The target is an acyl carrier protein from Streptomycetaceae.

Target sequence: MTALYEPIKTKLAQHFNIPEDTITPDTTFDELGLDSLGKVELLCVLQDELGLRIPATDALSAGDTTFGQAVATVEAAQADGSAGEAAQHGTTAPVAGA

Starting antibody Fv, numbered sequentially along each chain: VH: QVQLVQSGAEVKKPGSSVKVSCKASGGIFLRYGVSWVRQAPGQGLEWMGWIDQGRDATNYAQKFQGRVIITADESSNTAYMELNSLKSEDTAVYYCAKLFPLKNKNNPSIITYLMVIWGQGTMVTVSS VL: DIVLTQTPLSLPVSLGDQASISCRSSQSLLSSDGDNYLHWYLQKPGQSPKLLIYKASKRQSGVPDRFSGSGSGTDFTLKISRVEAEDLGVYFCSQTLNTDEITFGAGTKLELK

Predicted starting complex, target first:
Amino acid sequence: MTALYEPIKTKLAQHFNIPEDTITPDTTFDELGLDSLGKVELLCVLQDELGLRIPATDALSAGDTTFGQAVATVEAAQADGSAGEAAQHGTTAPVAGA
Amino acid sequence: QVQLVQSGAEVKKPGSSVKVSCKASGGIFLRYGVSWVRQAPGQGLEWMGWIDQGRDATNYAQKFQGRVIITADESSNTAYMELNSLKSEDTAVYYCAKLFPLKNKNNPSIITYLMVIWGQGTMVTVSS
Amino acid sequence: DIVLTQTPLSLPVSLGDQASISCRSSQSLLSSDGDNYLHWYLQKPGQSPKLLIYKASKRQSGVPDRFSGSGSGTDFTLKISRVEAEDLGVYFCSQTLNTDEITFGAGTKLELK
């Protein structure tokens, strides 16, 4: 279980009135009934309330995306956000391997 | 805001049928489950059945088997409950509720449901 | 079918009282995963039911901590530590252990004396 798993799960449950026990790493957003607008709204909640860098809004677009995959994608965005911050200063080439 | 909005009140004659709709909005689909529950005036809650279109499953309460048809249309994000051969005792408020899956911790293939987000209810009155 | 018997059917209270509502099941609701598939709903006058407690003891988001659920197997209790006016209405227990025949208790009306 990753450091962001529980905080993100709590925000998902609170914001959409979803019982926490229905959210597992293998649960898909389709099973929870979130559509594309709901997924974008989740990313906004994570940014506004947890201060997280969010991935591109289409990163969770596949209907079979699991909650575990979503958490991993958000975690990856935290590291890439550091590299992306540097890129705003005119060093836009991805870091090698990025 | 997440909402289930049901069709309006209906007055029906004995022997006829009623079809109640339930449309979701506010970022929520009905594909992975809707349940229907009714409440006769001054009475308790009575489960009628559920559909889980995402798992290709439908179940009806034994009391309503043969009279109730529950369907869903993914493209319009709308579920329906049709009750046939209406009698005066079918006079009730009919609710839809979005289901959320509860997976067994030891075997996630074993799934049950919670009814969490409810529609506003639809009064169906059966009178001659 | 799994029959749920609620007691009392009517519970008159004063605001600020502690309230306790019982639900007894004809069969154990304890599943192989150690959880009890018994849930509590409140229906306020003129409104749809709202989920309060699920799996016997877990509070749904937004439910005040004055609500608590307990019990296992066949005997379950919902407690309200200090009743407020917004808590008045009918409380139903429900089981989903048997997804082929979901059932409700008859309800307990929490009302002012």
């Amino acid at each position: 279980m990753t450091a962001l798993y529980e905080p993100i799960k709590t925000k998902l449950a609170q914001h959409f009135n979803i019982p926490e026990d229905t959210i597992t790493p293998d649960t898909t957003f389709d099973e929870l009934g979130l559509d594309s607008l709901g997924k974008v709204e989740l990313l906004c909640v994570l940014q506004d309330e947890l201060g997280l860098r969010i991935p591109a809004t289409d990163a969770l677009s596949a209907g079979d995306t699991t909650f575990g995959q979503a958490v991993a994608t958000v975690e990856a965005a935290q590291a890439d956000g550091s590299a992306g911050e540097a890129a705003q200063h005119g060093t836009t080439a991805p870091v090698a391997g990025a | 805001q997440v909402q289930l909005v049901q069709s309006g009140a209906e007055v029906k004659k004995p022997g006829s049928s009623v079809k109640v709709s339930c449309k979701a909005s506010g970022g929520i689909f009905l594909r992975y489950g809707v349940s229907w529950v009714r409440q006769a005036p001054g009475q308790g809650l009575e489960w009628m059945g559920w559909i889980d279109q995402g798992r290709d499953a439908t179940n009806y309460a034994q009391k309503f088997q043969g009279r109730v048809i529950i369907t869903a249309d993914e493209s319009s994000n709308t579920a329906y409950m049709e009750l046939n051969s209406l009698k005066s005792e079918d006079t009730a408020v009919y609710y839809c509720a979005k289901l959320f899956p509860l997976k067994n911790k030891n075997n996630p293939s074993i799934i049950t449901y919670l009814m969490v987000i409810w529609g506003q209810g639809t009064m169906v009155t059966v009178s001659s | 079918d799994i029959v749920l018997t609620q007691t009392p059917l009517s519970l008159p209270v004063s605001l600020g009282d502690q309230a306790s509502i019982s639900c007894r099941s004809s069969q154990s609701l304890l599943s192989s995963d150690g959880d009890n598939y018994l849930h509590w709903y409140l229906q306020k006058p003129g409104q749809s039911p709202k989920l309060l407690i699920y799996k016997a003891s877990k509070r749904q988001s937004g439910v005040p901590d004055r609500f608590s659920g307990s019990g296992s197997g066949t005997d379950f209790t919902l407690k309200i530590s200090r009743v407020e006016a917004e808590d008045l209405g009918v409380y139903f227990c429900s089981q989903t252990l048997n997804t082929d025949e979901i059932t409700f208790g008859a309800g307990t009306k929490l009302e002012l004396k």

Every structure and binding effect here comes from computation rather than measurement.

## Variant 1: VH G27R/R55Y

We begin with VH G27R/R55Y, which leaves computed binding about the same. In CDR-H1, Gly27 makes a backbone hydrogen bond with target Asp35; arginine gives this up to lie against target Gly38 and form a salt bridge with Glu41. In CDR-H2, Tyr55 replaces a salt bridge to target Glu31 with a hydrogen bond. The trades may offset each other, and the starting design remains our reference.

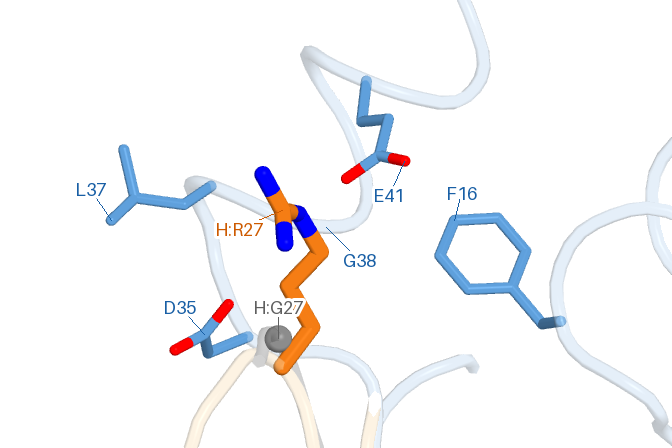
VH G27R near target Asp35, Gly38 and Glu41, with the old side chain in gray, the new one in orange and target residues in blue. Here and below, any dashes link polar atoms that lie close in one sampled model; the description keeps to bonds found in a majority of the models.

## Variant 2: VH R31K

The calculation is indifferent to VH R31K, so we leave it behind. Arg31 in CDR-H1 only grazes target Asp30, and lysine finds no lasting partner, although VH Phe29 now reaches target Leu34. There is apparently little to lose here.

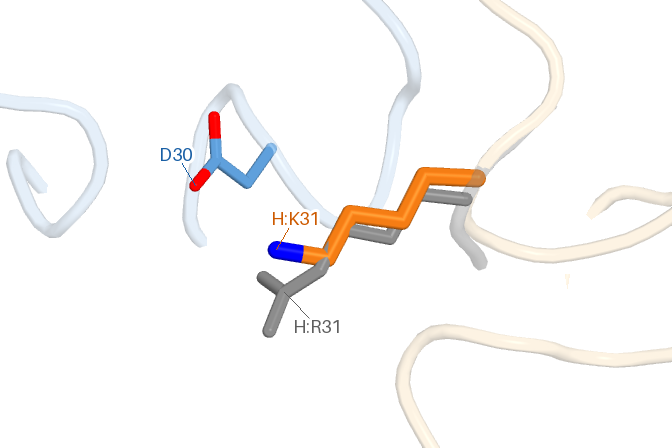
VH R31K beside target Asp30.

## Variant 3: VH F29S/Y32G

VH F29S/Y32G brings a large predicted gain and becomes the reference. Both mutations remove aromatic rings from CDR-H1. Ser29 keeps the backbone hydrogen bond and contact that phenylalanine has with target Gly33, but lets go of Asp35. Tyr32 rests against target Asp30 and Glu31, which glycine hardly reaches.

Lost contacts do not explain a gain. Perhaps smaller residues let the loop settle against this acidic surface, but we cannot credit either mutation alone.

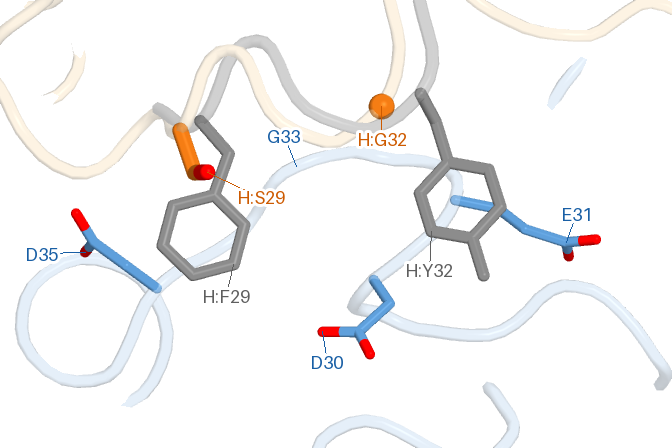
VH F29S/Y32G with target Asp30, Glu31, Gly33 and Asp35.

## Variant 4: VL Y54W

With VL Y54W, computed binding goes down sharply, and we keep tyrosine. This framework residue sits against target Pro19 and Asp21 and hydrogen-bonds to the backbone of Glu20 and Asp21. Tryptophan extends to target Thr22 but forfeits those bonds, while VH Leu102 loses target Asp21 and Thr22, and VH Ser29 loses its packing with Gly33. The site seems to need the hydroxyl and to have little room for a larger ring.

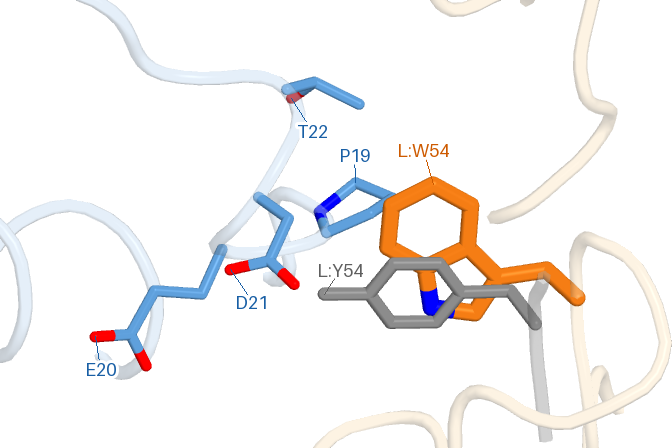
VL Y54W with target Pro19, Glu20, Asp21 and Thr22.

## Variant 5: VH L114I

VH L114I is superior by the score and joins the reference. Both leucine and isoleucine at this CDR-H3 position meet target Pro19, a nonpolar ring suited to aliphatic partners. Elsewhere, VL Asp35 no longer lies close to target Asp21. Moving the side-chain branch may adjust the fit enough to ease that repulsion between negative charges.

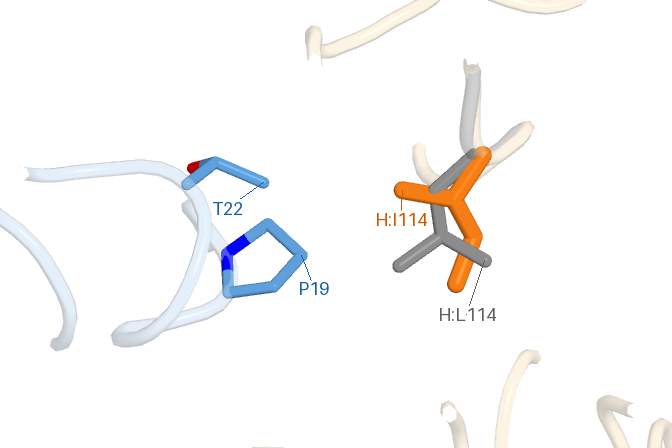
VH L114I near target Pro19 and Thr22.

## Variant 6: VH K103Q

The calculation strongly disfavors VH K103Q, so lysine stays. In CDR-H3 it forms a salt bridge with target Glu31, whereas neutral glutamine makes no stable contact. VH Lys98 also loses its hydrogen bond to the backbone of target Leu32, and VH Phe100 separates from Thr22 and Leu32. The charge pair probably helps anchor the whole loop.

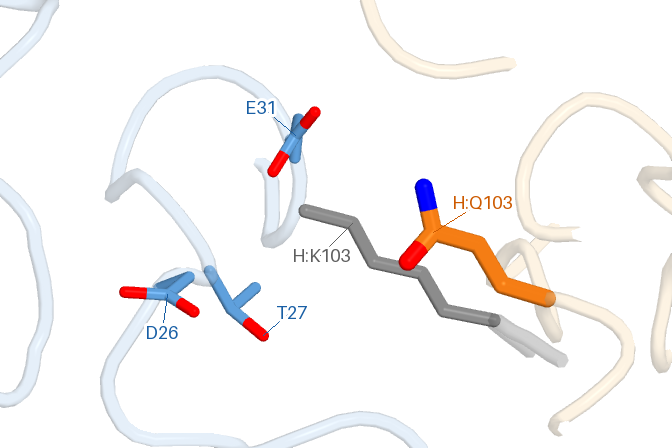
VH K103Q with target Asp26, Thr27 and Glu31.

## Variant 7: VH I114S

VH I114S is predicted to diminish binding, and we retain isoleucine. Small, polar serine scarcely reaches target Pro19. VH Pro101 picks up target Thr22 as VH Leu102 releases it, and VH Val116 meets target Asn17, but these shifts do not seem to replace the nonpolar cover over the proline.

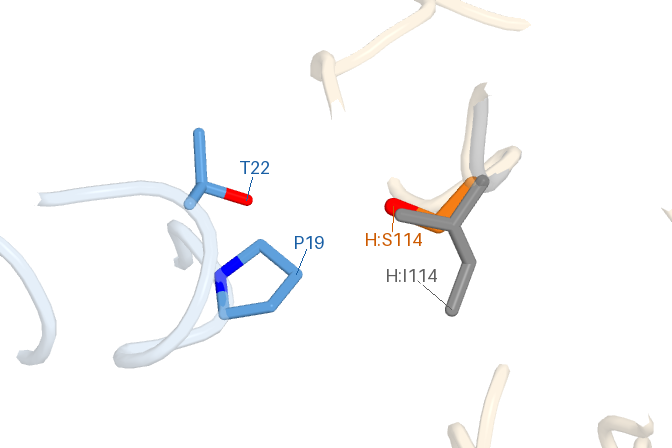
VH I114S near target Pro19 and Thr22.

## Variant 8: VH R31L

For VH R31L, computed binding holds steady and the reference stands. Leucine leans on target Asp30 more fully than arginine does, but a hydrocarbon offers little to a carboxylate. As with lysine, this position appears tolerant.

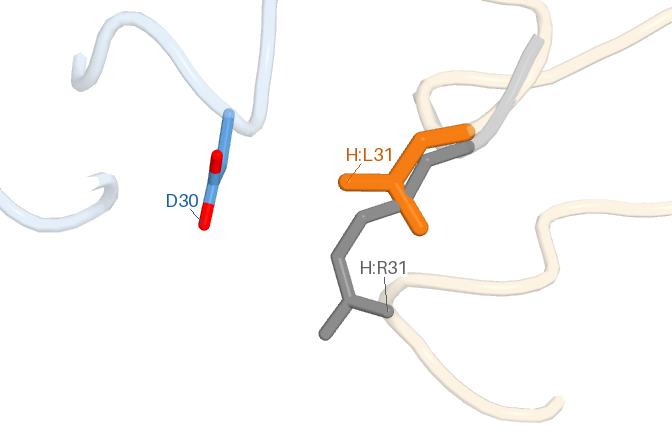
VH R31L beside target Asp30.

## Variant 9: VH G27N

VH G27N gives a large predicted loss and is dropped. Asparagine contacts target Leu37 and Gly38 and hydrogen-bonds to Glu41, at the cost of glycine's backbone bond with Asp35. VH Val2 and Ile28 leave target Phe16, VH Lys98 loses target Leu32, and VL Asp35 again approaches target Asp21.

A side chain here may displace its neighbors. The earlier arginine breaks even, but it has a salt bridge, a companion mutation and a different reference.

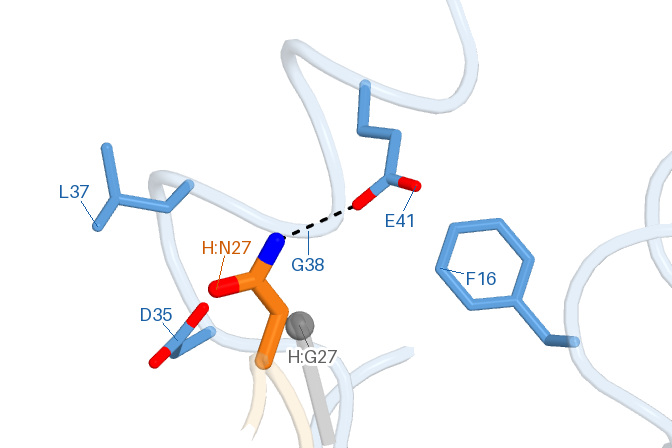
VH G27N with target Phe16, Asp35, Leu37, Gly38 and Glu41.

## Variant 10: VL S61V

VL S61V is neutral by the score and is not adopted. Serine in CDR-L2 brushes target Gln14 and Asn17, while valine sits against both and adds Ala13. Extra nonpolar contact with this largely polar patch seems to be worth little.

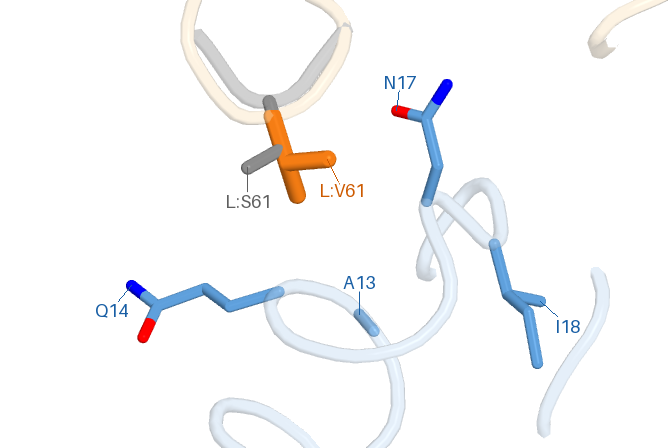
VL S61V with target Ala13, Gln14 and Asn17.

## Variant 11: VH V116I and VL S61V

The combination VH V116I/VL S61V is far inferior by the score, and we discard it. Ile116 in CDR-H3 touches target Pro19 as valine does, while VL Val61 now only skims the target. VH Phe100 loses Pro19, VL Tyr54 loses its bond to the backbone of target Asp21, and VL Asp35 moves near that aspartate. Since S61V alone is neutral, suspicion falls on Ile116, whose extra carbon may crowd the residues around the proline.

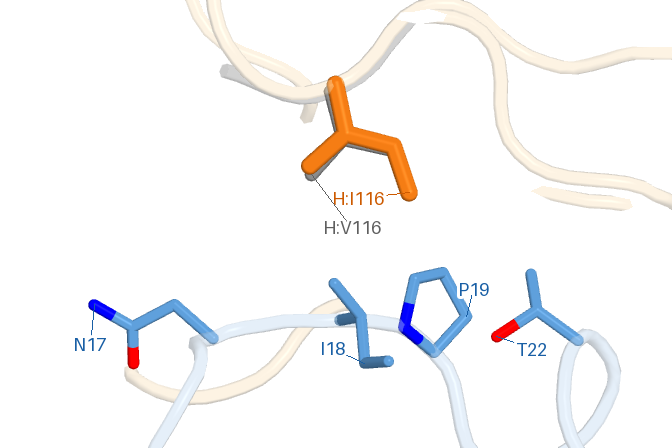
VH V116I with target Asn17, Ile18, Pro19 and Thr22.

## Variant 12: VH G27I/K98Q

Computed binding goes down with VH G27I/K98Q, leaving the reference unchanged. Ile27 preserves the backbone bond to target Asp35 and contacts Phe16, Leu37 and Gly38, but VH Val2 and Ile28 lose Phe16. In CDR-H3, Gln98 lacks lysine's hydrogen bond to the backbone of target Leu32. VH Arg31 gains a salt bridge with target Asp30, while VL Asp35 nears target Asp21. Either mutation could be responsible.

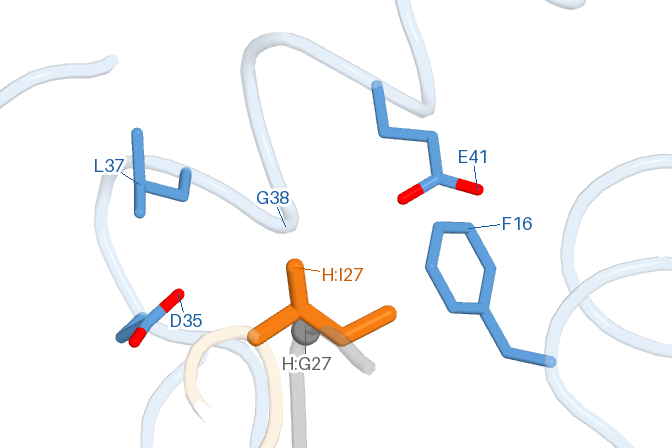
VH G27I with target Phe16, Asp35, Leu37 and Gly38.

## Variant 13: VH G27S and VL Q60I

VH G27S/VL Q60I is predicted to diminish binding greatly and is set aside. Ser27 trades the backbone bond with target Asp35 for a hydrogen bond to Glu41. In CDR-L2, Ile60 keeps contact with target Pro19 but cannot reproduce glutamine's hydrogen bonds to the side chain and backbone of Asn17.

As with Asn27, VH Val2 loses target Phe16, VH Lys98 loses target Leu32, and VL Asp35 approaches target Asp21. That resemblance suggests position 27 contributes, though the mutations are not separated.

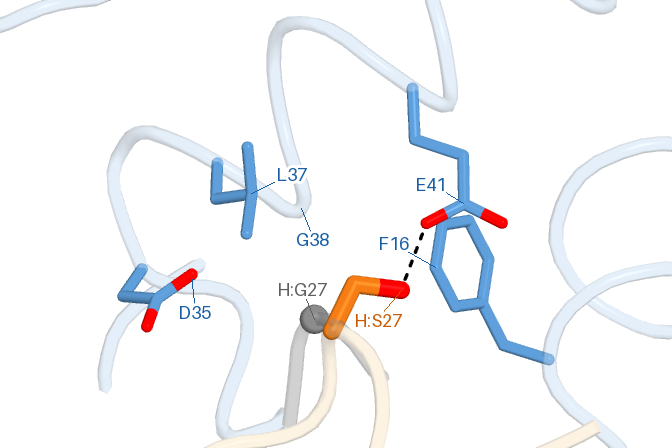
VH G27S with target Phe16, Asp35 and Glu41.

## Variant 14: VH G54Y

The calculation favors VH G54Y, which enters the reference. Glycine at this CDR-H2 position makes no lasting contact. Tyrosine lies over target Asp30 and Glu31 and hydrogen-bonds to Thr28. VH Ser29 adds a hydrogen bond to the backbone of target Gly33, while VH Pro101 leaves Glu31. A ring with a polar tip appears to make good use of vacant space.

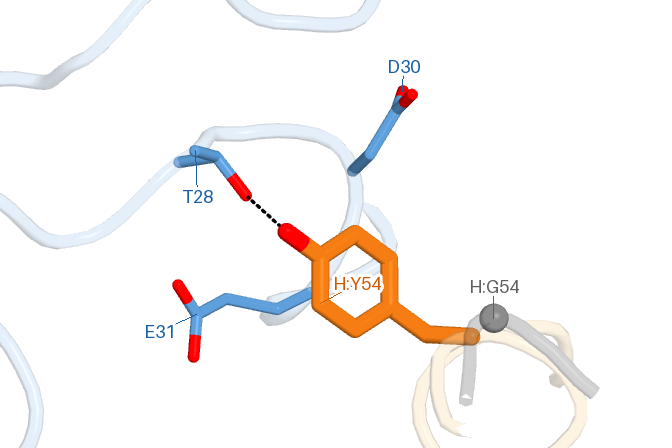
VH G54Y with target Thr28, Asp30 and Glu31.

## Variant 15: VH K103R

VH K103R produces neither a predicted gain nor a loss, and lysine is kept. Arginine maintains the salt bridge to target Glu31, and VH Pro101 regains contact with that glutamate. Set beside the glutamine result, this suggests that positive charge matters more than which side chain supplies it.

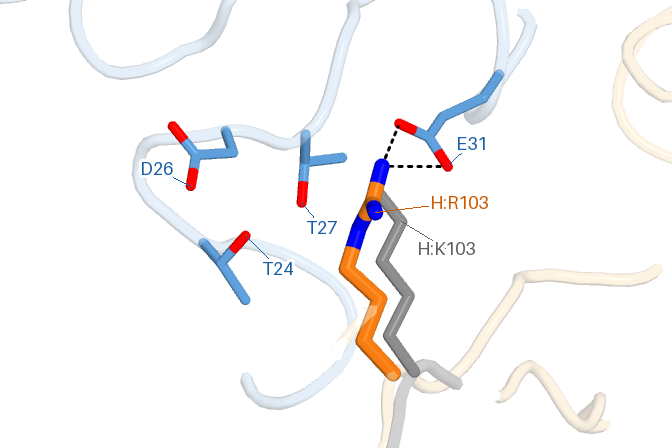
VH K103R with target Thr24, Asp26, Thr27 and Glu31.

## Variant 16: VH Y54R

VH Y54R comes out inferior by the score, so tyrosine stays. Arginine forms salt bridges with target Asp30 and Glu31 but drops the hydrogen bond to Thr28. Neighboring VH Arg55 loses its own bridge to Glu31, VH Ile28 leaves target Leu34, and VH Ser29 loses its added bond to Gly33. VL Asp35 also returns toward target Asp21. The new charge probably competes for a glutamate that already has partners.

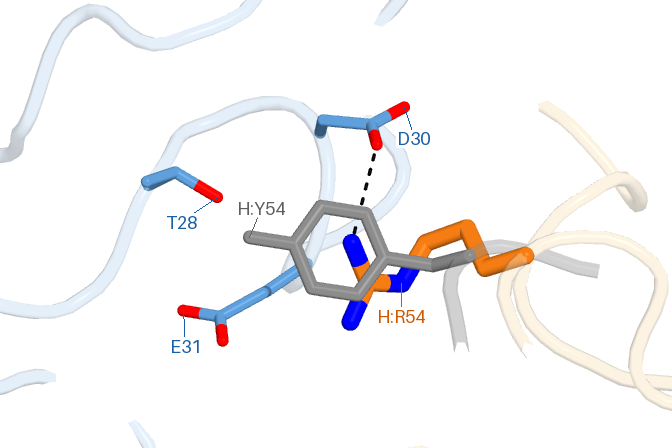
VH Y54R with target Thr28, Asp30 and Glu31.

## What this target wants

The best design carries VH F29S/Y32G/G54Y/L114I. It is far superior to the start by the score, and its interface is predicted with confidence.

Final sequence: VH: QVQLVQSGAEVKKPGSSVKVSCKASGGISLRGGVSWVRQAPGQGLEWMGWIDQYRDATNYAQKFQGRVIITADESSNTAYMELNSLKSEDTAVYYCAKLFPLKNKNNPSIITYIMVIWGQGTMVTVSS VL: DIVLTQTPLSLPVSLGDQASISCRSSQSLLSSDGDNYLHWYLQKPGQSPKLLIYKASKRQSGVPDRFSGSGSGTDFTLKISRVEAEDLGVYFCSQTLNTDEITFGAGTKLELK

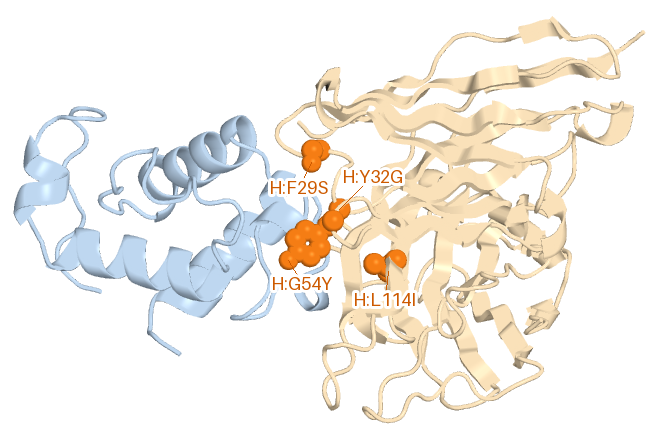
The final complex, with the target in pale blue, the binder in pale orange and side chains that differ from the start as orange spheres.

Around target Pro19, the predictions favor closely fitted nonpolar residues: VH Phe100, Ile114 and Val116. VL Tyr54 and Gln60 add hydrogen bonds to the nearby backbone and to target Asn17. Greater bulk at VL 54, and probably at VH 116, is disfavored, as is serine at VH 114.

The favored designs meet the target's acidic residues with well-placed positive charges: VL Lys55 and Lys58 at Asp21, and VH Arg55 and either lysine or arginine at VH 103 at Glu31. They also keep VL Asp35 away from target Asp21. At VH 54, tyrosine reaching target Thr28 is preferred to another positive charge.

Along target Leu32 to Asp35, the predictions favor backbone hydrogen bonds from VH Gly27, Ser29 and Lys98, with the small Ser29/Gly32 pair in CDR-H1 and VH Val2 and Ile28 against target Phe16. Glycine is the safest choice at VH 27, while the changes at VH 31 or VL 61 alone make little difference. Above all, the predictions disfavor adding a contact at the expense of those its neighbors already make.